The target is a DUF1801 domain-containing protein from an Acidobacteriota bacterium.

Target sequence: MATSSDFEAIFARLRSILAPHSVRLSVKADAPDHYCLEIPLSPKVNKGFPVGWVKIGRGYVSYHFMPVYMFPELRASISQKLRARMQGKSCFNFKVVDEDLFKELEQVTEKGFAIAKDAGYEP

Starting minibinder: GITLEELKEEIEEFKEAVRKSGGDSDKFIYEFFEILDLVHEVLEDNSDAKEELRELLYEVYEEFFKNSPNADIILKMVENLFE

Backbone model:
């Protein structure tokens, strides 16, 4: 069973993937156990819309990134190792620190925001 | 993972929660996205439930999200779940 300090370390690292993107997005939540970004008003977004969030849960830390759901090419590019941590099309669950997977998730996140911007979802 | 019957219970609980809020469906958008992920997981193990779950999710969309500001995006997400 992972300890609460392990989950805090996972959360901090995953939050660090999302936080740089806040400069052009809306921060909906910024708490010790929950960090959430929304896309603001834009050509295709008529009201703040969830795009990425990380949350400490009971049994794992979950990382949610909606571009993986929305853009099949992005989802298809994910390695089998990272895909093994997915729940559904947009959520990644972690019980331990795995920096190789976190680095891949960072790359997926950068690509996802670039695709979303080119598609007109960001202002 | 959760079973098909557990998923149906989760969806019904979601519908009741939104109705109790007075239909404030935008407040429940994060919970709805979690339901979409659960539907995807359940379909991997229950492919014969595809049509039943499609109908159920379209009913949820029609009742709660078709008039929301981002209805078009939400509909595309529901459709993408079923190809």
């Amino acid at each position: 069973m992972a300890t609460s300090s392990d989950f805090e370390a996972i959360f901090a690292r995953l939050r660090s993937i999302l936080a740089p993107h806040s400069v052009r997005l809306s921060v909906k939540a910024d708490a010790p156990d929950h960090y959430c970004l929304e896309i603001p008003l834009s050509p295709k977004v008529n009201k703040g819309f969830p795009v990425g969030w990380v949350k400490i849960g009971r049994g794992y830390v979950s990382y949610h990134f909606m571009p993986v759901y929305m853009f099949p090419e992005l989802r298809a590019s994910i390695s089998q190792k990272l895909r093994a941590r997915m729940q559904g099309k947009s959520c990644f669950n972690f019980k331990v620190v795995d920096e190789d997977l976190f680095k891949e998730l960072e790359q997926v996140t950068e690509k996802g925001f670039a695709i979303a911007k080119d598609a007109g979802y960001e202002p | 993972g959760i079973t098909l019957e557990e998923l149906k219970e989760e969806i019904e609980e979601f519908k009741e929660a939104v109705r109790k809020s007075g239909g404030d469906s935008d407040k429940f958008i994060y919970e709805f996205f979690e339901i979409l992920d659960l539907v995807h997981e359940v379909l991997e193990d229950n492919s014969d439930a595809k049509e039943e779950l499609r109908e159920l999710l379209y009913e949820v969309y029609e009742e709660f999200f078709k008039n929301s500001p981002n209805a078009d995006i939400i509909l595309k997400m529901v459709e993408n779940l079923f190809e």

All structures and binding effects described here were computed, not measured.

The first round made the edit L36V in the binder's second helix, where leucine rested against target Y69. The resulting complex was predicted to be far looser than the starting one. No reliable bound arrangement emerged, but the shorter, β-branched valine may have both fallen short of the tyrosine and suited the helix less well.

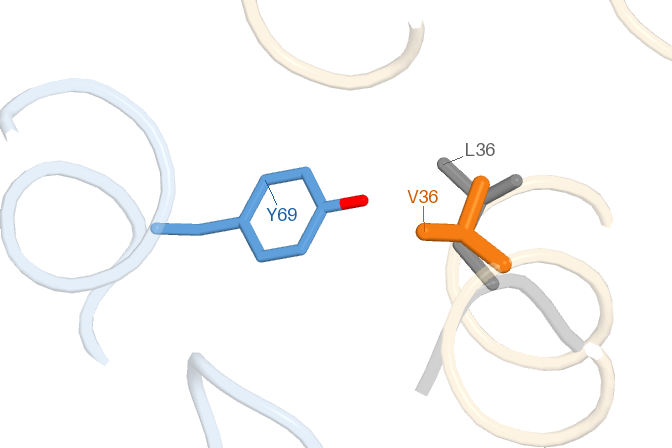
L36V beside target Y69, with the old side chain gray, the new one orange and the target blue. In every panel, a dashed line is a polar contact in that particular model; the discussion ignores those that don't recur across predictions.

Round two combined Y30F, H40Y and N70D. Binder Y30 had touched target C36, P50 and W53 and hydrogen-bonded to E38; H40 had met target G88 and K89; and loop residue N70 had touched target F49 and bonded to the backbone of N46 and K47. For predicted binding, the combination was very harmful. The binder could not be placed with confidence, and no single edit could be blamed.

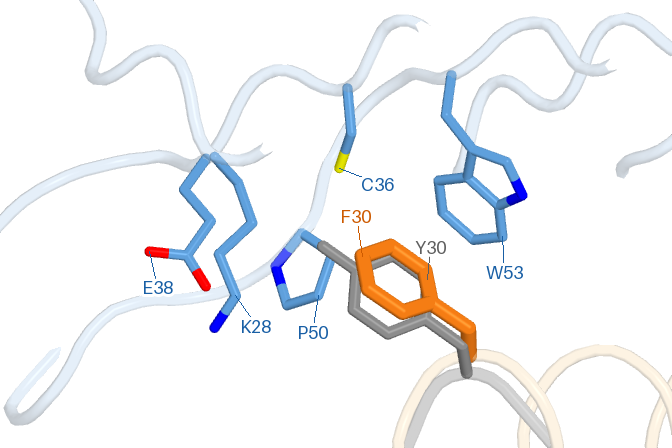
Y30F with target K28, C36, E38, P50 and W53.

In round three, D37T replaced a second-helix aspartate that lay against target G88 and hydrogen-bonded to S90 and the K89 backbone. According to the structural model, binding decreased sharply. There was no dependable pose to inspect, though threonine plausibly lacked the reach and charge to engage this loop.

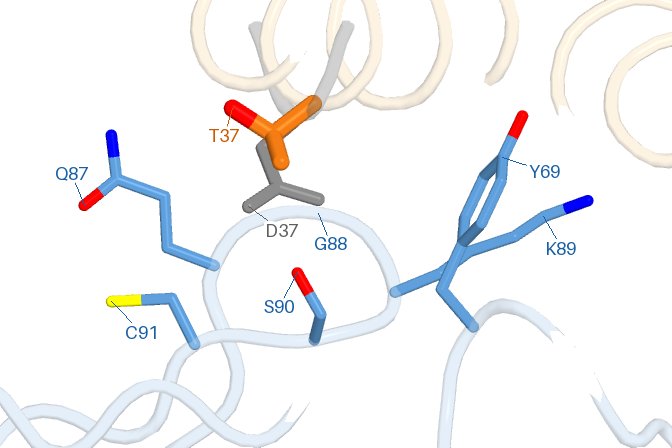
D37T with target Y69 and Q87 through C91.

Round four tried V78A in the fourth helix, where valine only grazed target Y69. Given this edit, the binder was expected to bind worse. Alanine grazed the same residue, so the contacts did not explain the loss.

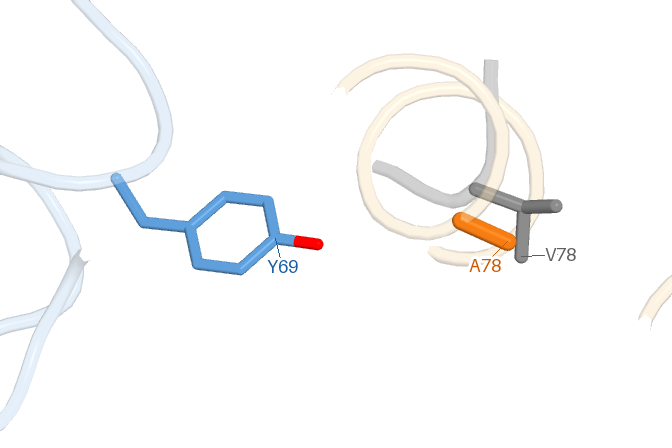
V78A beside target Y69.

Round five's E41V removed a second-helix glutamate that touched target G88 and hydrogen-bonded to its backbone. The modelled complex was about as tight as before. Valine merely brushed target Q87 and G88, suggesting that the hydrogen bond was dispensable.

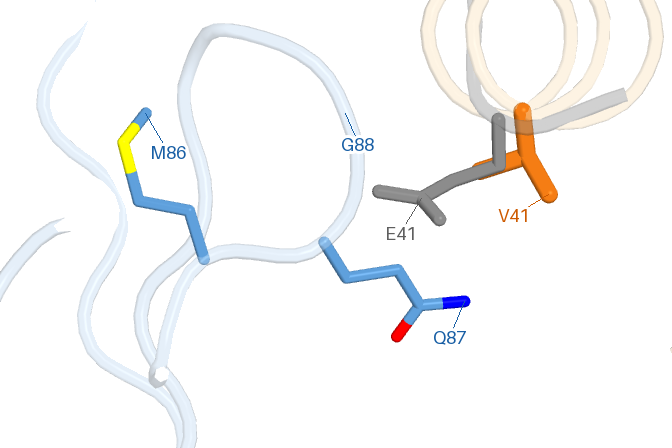
E41V with target M86, Q87 and G88.

In round six, L81Q altered a fourth-helix leucine at the fringe of target Y69 and K89. The edit was essentially inconsequential for predicted binding. Glutamine stayed just as peripheral, which probably explained the tolerance.

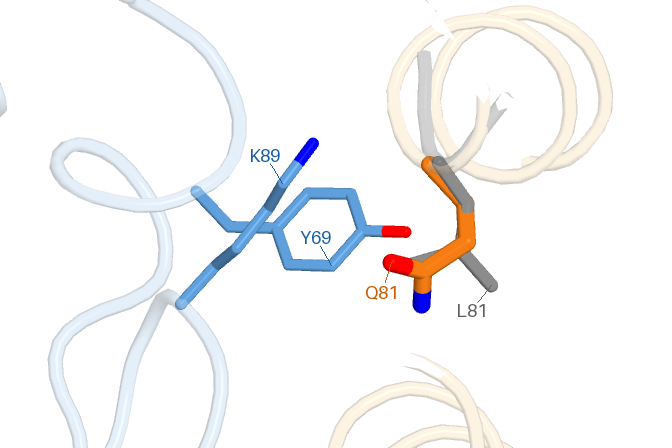
L81Q with target Y69 and K89.

Round seven applied H40L to the second-helix histidine lying against target G88 and K89. In the model, this decreased binding. Leucine contacted target Y69 and K89 instead, and binder N80 lost a backbone hydrogen bond with K89. A purely nonpolar side chain may have been a poor partner for the loop's polar groups.

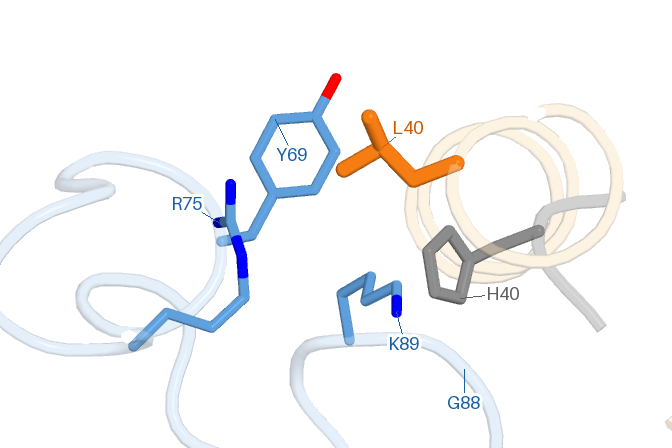
H40L with target Y69, R75, G88 and K89.

Round eight tested F33M, at a second-helix ring nestled among target F49, P50, W53 and M66. With methionine there, the binder was expected to bind far worse. No trustworthy pose was found; a flexible, unbranched chain may have fitted this hydrophobic patch too loosely. The starting sequence remained the best design so far.

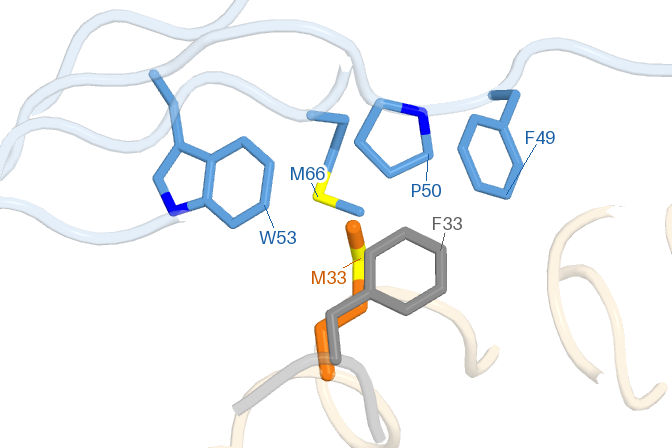
F33M with target F49, P50, W53 and M66.

In round nine, S68G changed a binder loop residue that had no persistent contact with the target. The complex bearing it was predicted to be tighter, and the edit was kept. Glycine made no lasting contact either, but binder D26 gained packing against target K47, and N70 gained a backbone hydrogen bond with target N46 as binder P69 let go of that residue. Glycine's backbone freedom may have allowed the loop to settle differently.

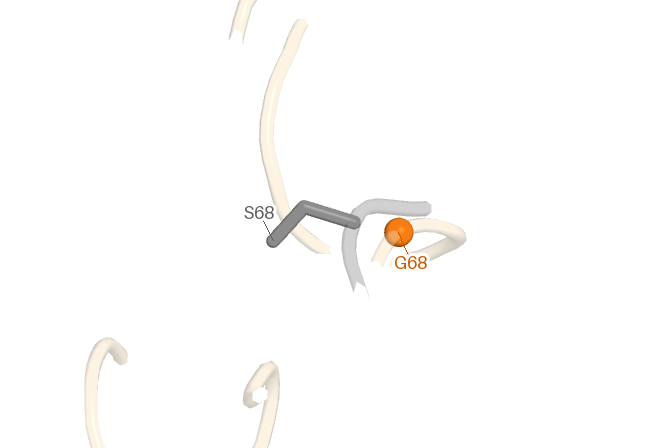
S68G, with no target residue near enough to be drawn.

Round ten joined F33Y, L36P and H40V, at residues that had touched the target's hydrophobic patch, Y69, and G88 and K89, respectively. Together they were very harmful to computed binding and were dropped. The new residues kept most of those partners, but Y33 lost target M66, and binder I29, N70 and I73 lost packing on target P50, F49 and V45, respectively. Binder L81 gained a backbone bond with target K89. Proline within a helix was a natural suspect, although it was not tested alone.

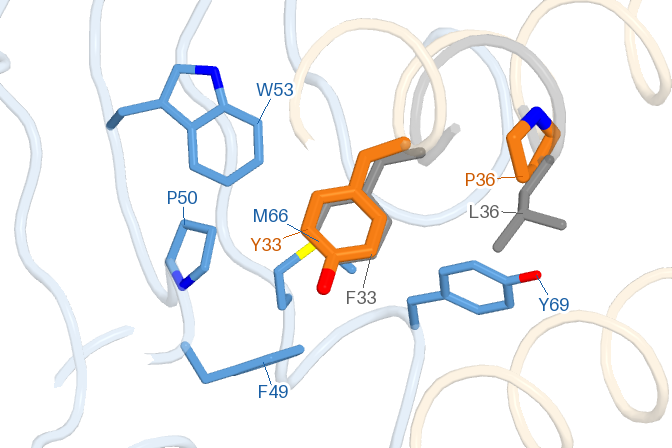
F33Y and L36P with target F49, P50, W53, M66 and Y69.

Round eleven brought I29M, D37E and P69S. Binder I29 had touched target P50, D37 target G88 and the K89 backbone, and P69 target K47. According to the model, binding fell steeply, and the set was discarded. Yet those contacts survived, with M29 adding target F49 and E37 bonding to target S90, while binder N70 lost its backbone bond with target N46. The contacts did not readily explain so large a decline.

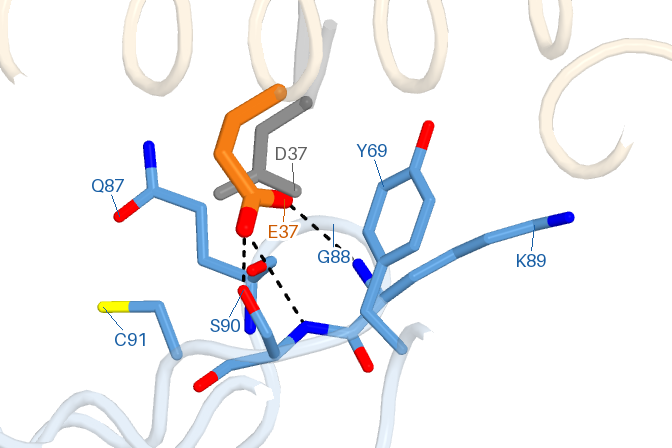
D37E with target Y69 and Q87 through C91.

Round twelve tried H40D at the histidine beside target G88 and K89. So edited, the binder was expected to bind much like the best design so far, and histidine stayed. Aspartate formed a salt bridge with target K89, and binder D37 and E41 gained hydrogen bonds to the target's S90 backbone and Q87, respectively. Binder N80 lost a hydrogen bond to K89, perhaps offsetting the gains.

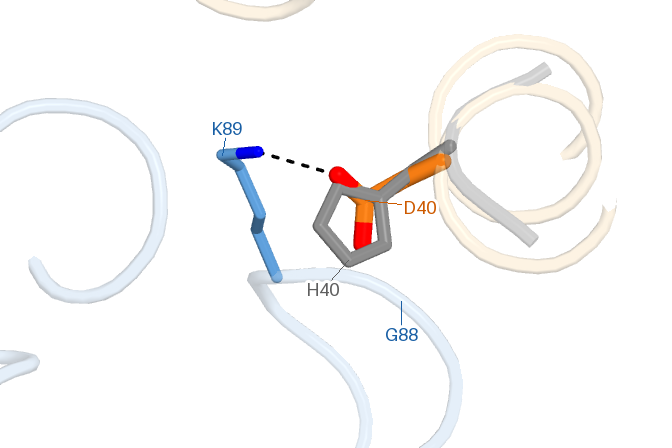
H40D with target G88 and K89.

In round thirteen, I29Q replaced the second-helix isoleucine resting on target P50. The predicted complex was far looser than with the best design so far. Glutamine still touched P50, but binder Y30 lost its bond to target E38 and I73 its contact with target V45. New polar links, from binder E34 to target K55 and from D37 to the target's S90 backbone, apparently could not compensate. Placing an amide against a nonpolar surface was probably costly.

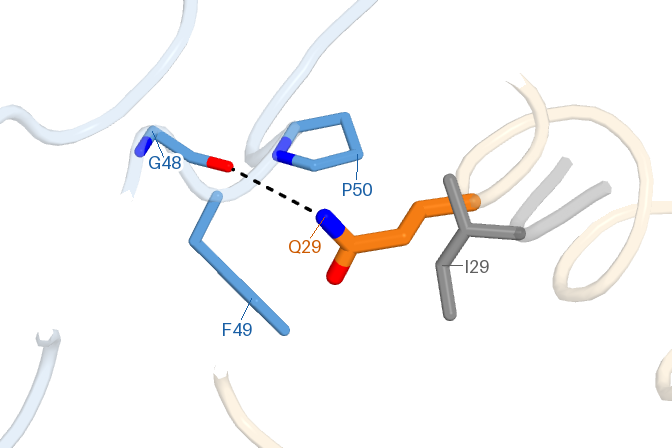
I29Q with target G48, F49 and P50.

Round fourteen combined Y30S, F33I and E41S. Binder Y30 had contacted target C36, E38, P50 and W53; F33 had filled the hydrophobic patch; and E41 had met target Q87 and G88. For predicted binding the set was beneficial, and all three edits were carried forward with S68G. S30 retained target P50 and W53, I33 retained target F49 and W53, and S41 only skimmed the loop. Meanwhile binder I29 reached target F49, E34 hydrogen-bonded to target W53, and K27 made a backbone bond with target K28, although N70 lost one with target N46. Smaller side chains may have let the helix seat more closely, but the credit could not be divided among them.

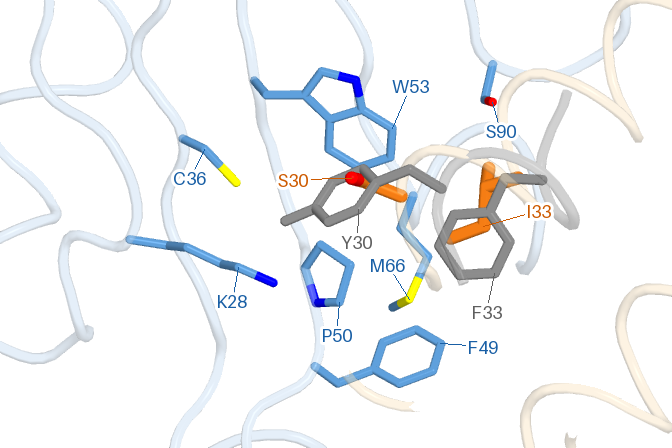
F33I and Y30S with target K28, C36, F49, P50, W53, M66 and S90.

Round fifteen applied S30A to the new serine over target P50 and W53. The model showed binding essentially unaffected, and serine stayed. Alanine touched the same residues, implying that the hydroxyl contributed little.

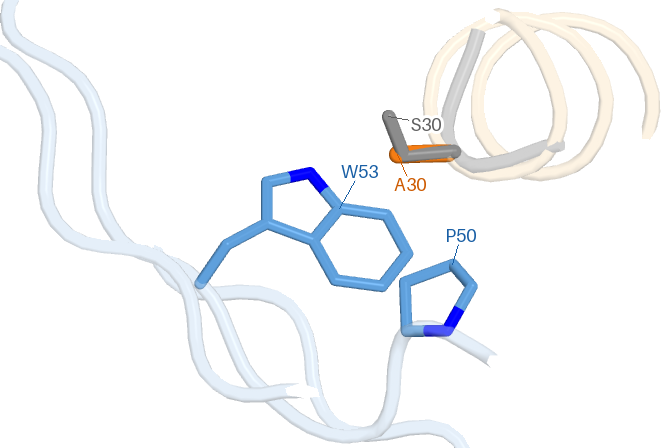
S30A with target P50 and W53.

In round sixteen, L38S changed a second-helix leucine that scarcely reached target Q87. Given this edit, the binder was expected to bind worse, so leucine was retained. Serine was equally marginal, but binder K27 lost its backbone bond with target K28. The effect was probably indirect, perhaps through a less stable helix.

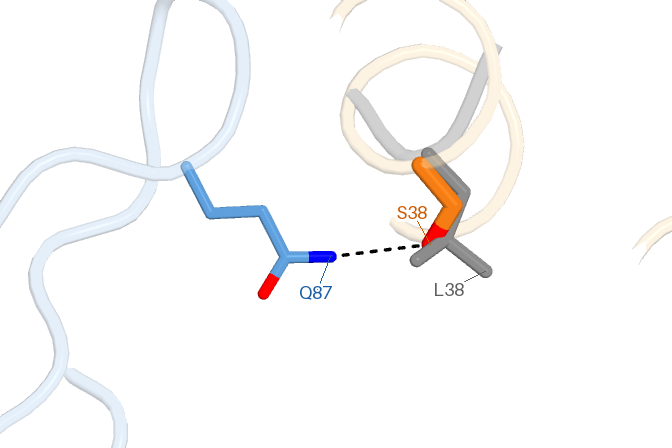
L38S beside target Q87.

Round seventeen tested D26W, at a second-helix aspartate salt-bridged to target K47. The modelled complex was looser, and the edit was set aside. Tryptophan lay against target K47 and F49 and bonded to the G48 backbone, but the salt bridge vanished, as did the contacts of binder K27, I29 and S30 with target K28, F49 and P50, respectively. Its bulk may have levered the helix away.

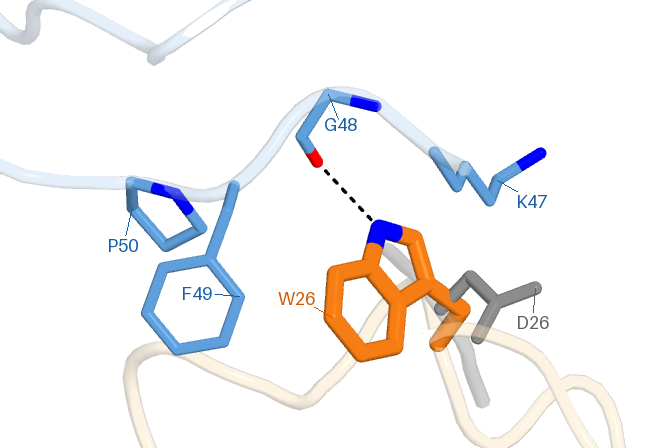
D26W with target K47, G48, F49 and P50.

Round eighteen returned to H40D, with histidine still against target G88 and K89. This time the edit was beneficial for predicted binding and was kept. Aspartate preserved that packing and again formed a salt bridge with K89, while binder N80 lost its contacts with target Y69 and K89. The contrast with round twelve pointed to context: with nearby binder E41 now serine, the new carboxylate may have faced less repulsion, though positions 30 and 33 had also changed.

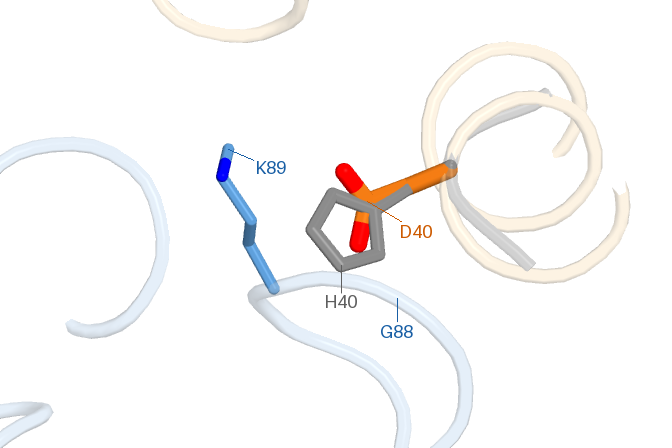
H40D beside target G88 and K89.

The best design overall carried Y30S, F33I, H40D, E41S and S68G, and was predicted to bind far better than the start, with a confidently modelled interface.

Its sequence: GITLEELKEEIEEFKEAVRKSGGDSDKFISEFIEILDLVDSVLEDNSDAKEELRELLYEVYEEFFKNGPNADIILKMVENLFE

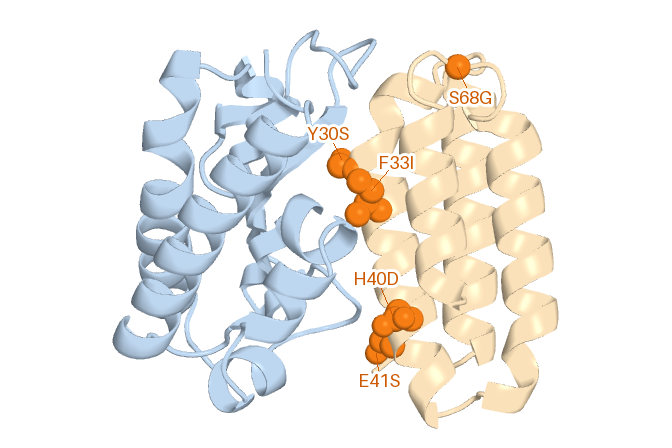
The whole final complex, with the target pale blue, the binder pale orange and the side chains that differ from the start as orange spheres.

The predictions favored a binder that covered the target's F49, P50 and W53 with a hydrophobic residue at position 29 and isoleucine at 33, the latter together with a small residue, serine or alanine, at 30. Binder L36 and M77 met target Y69, and binder I73 and I74 added cover over F49. Around this center, the predictions favored acidic side chains: D26 for target K47, E34 for target K55 and W53, D37 for the target's G88 to C91 stretch, and D40 for target K89, which helped only after the edits at 30, 33 and 41. In the binder's loop they preferred glycine at 68, with P69 and N70 holding target N46 and K47.

Binder positions 41 and 81 tolerated the changes tried. The predictions disfavored glutamine at 29, methionine at 33, valine at 36, threonine at 37, tryptophan at 26 and leucine at 40, as well as trimming L38 or V78, even though these two hardly met the target.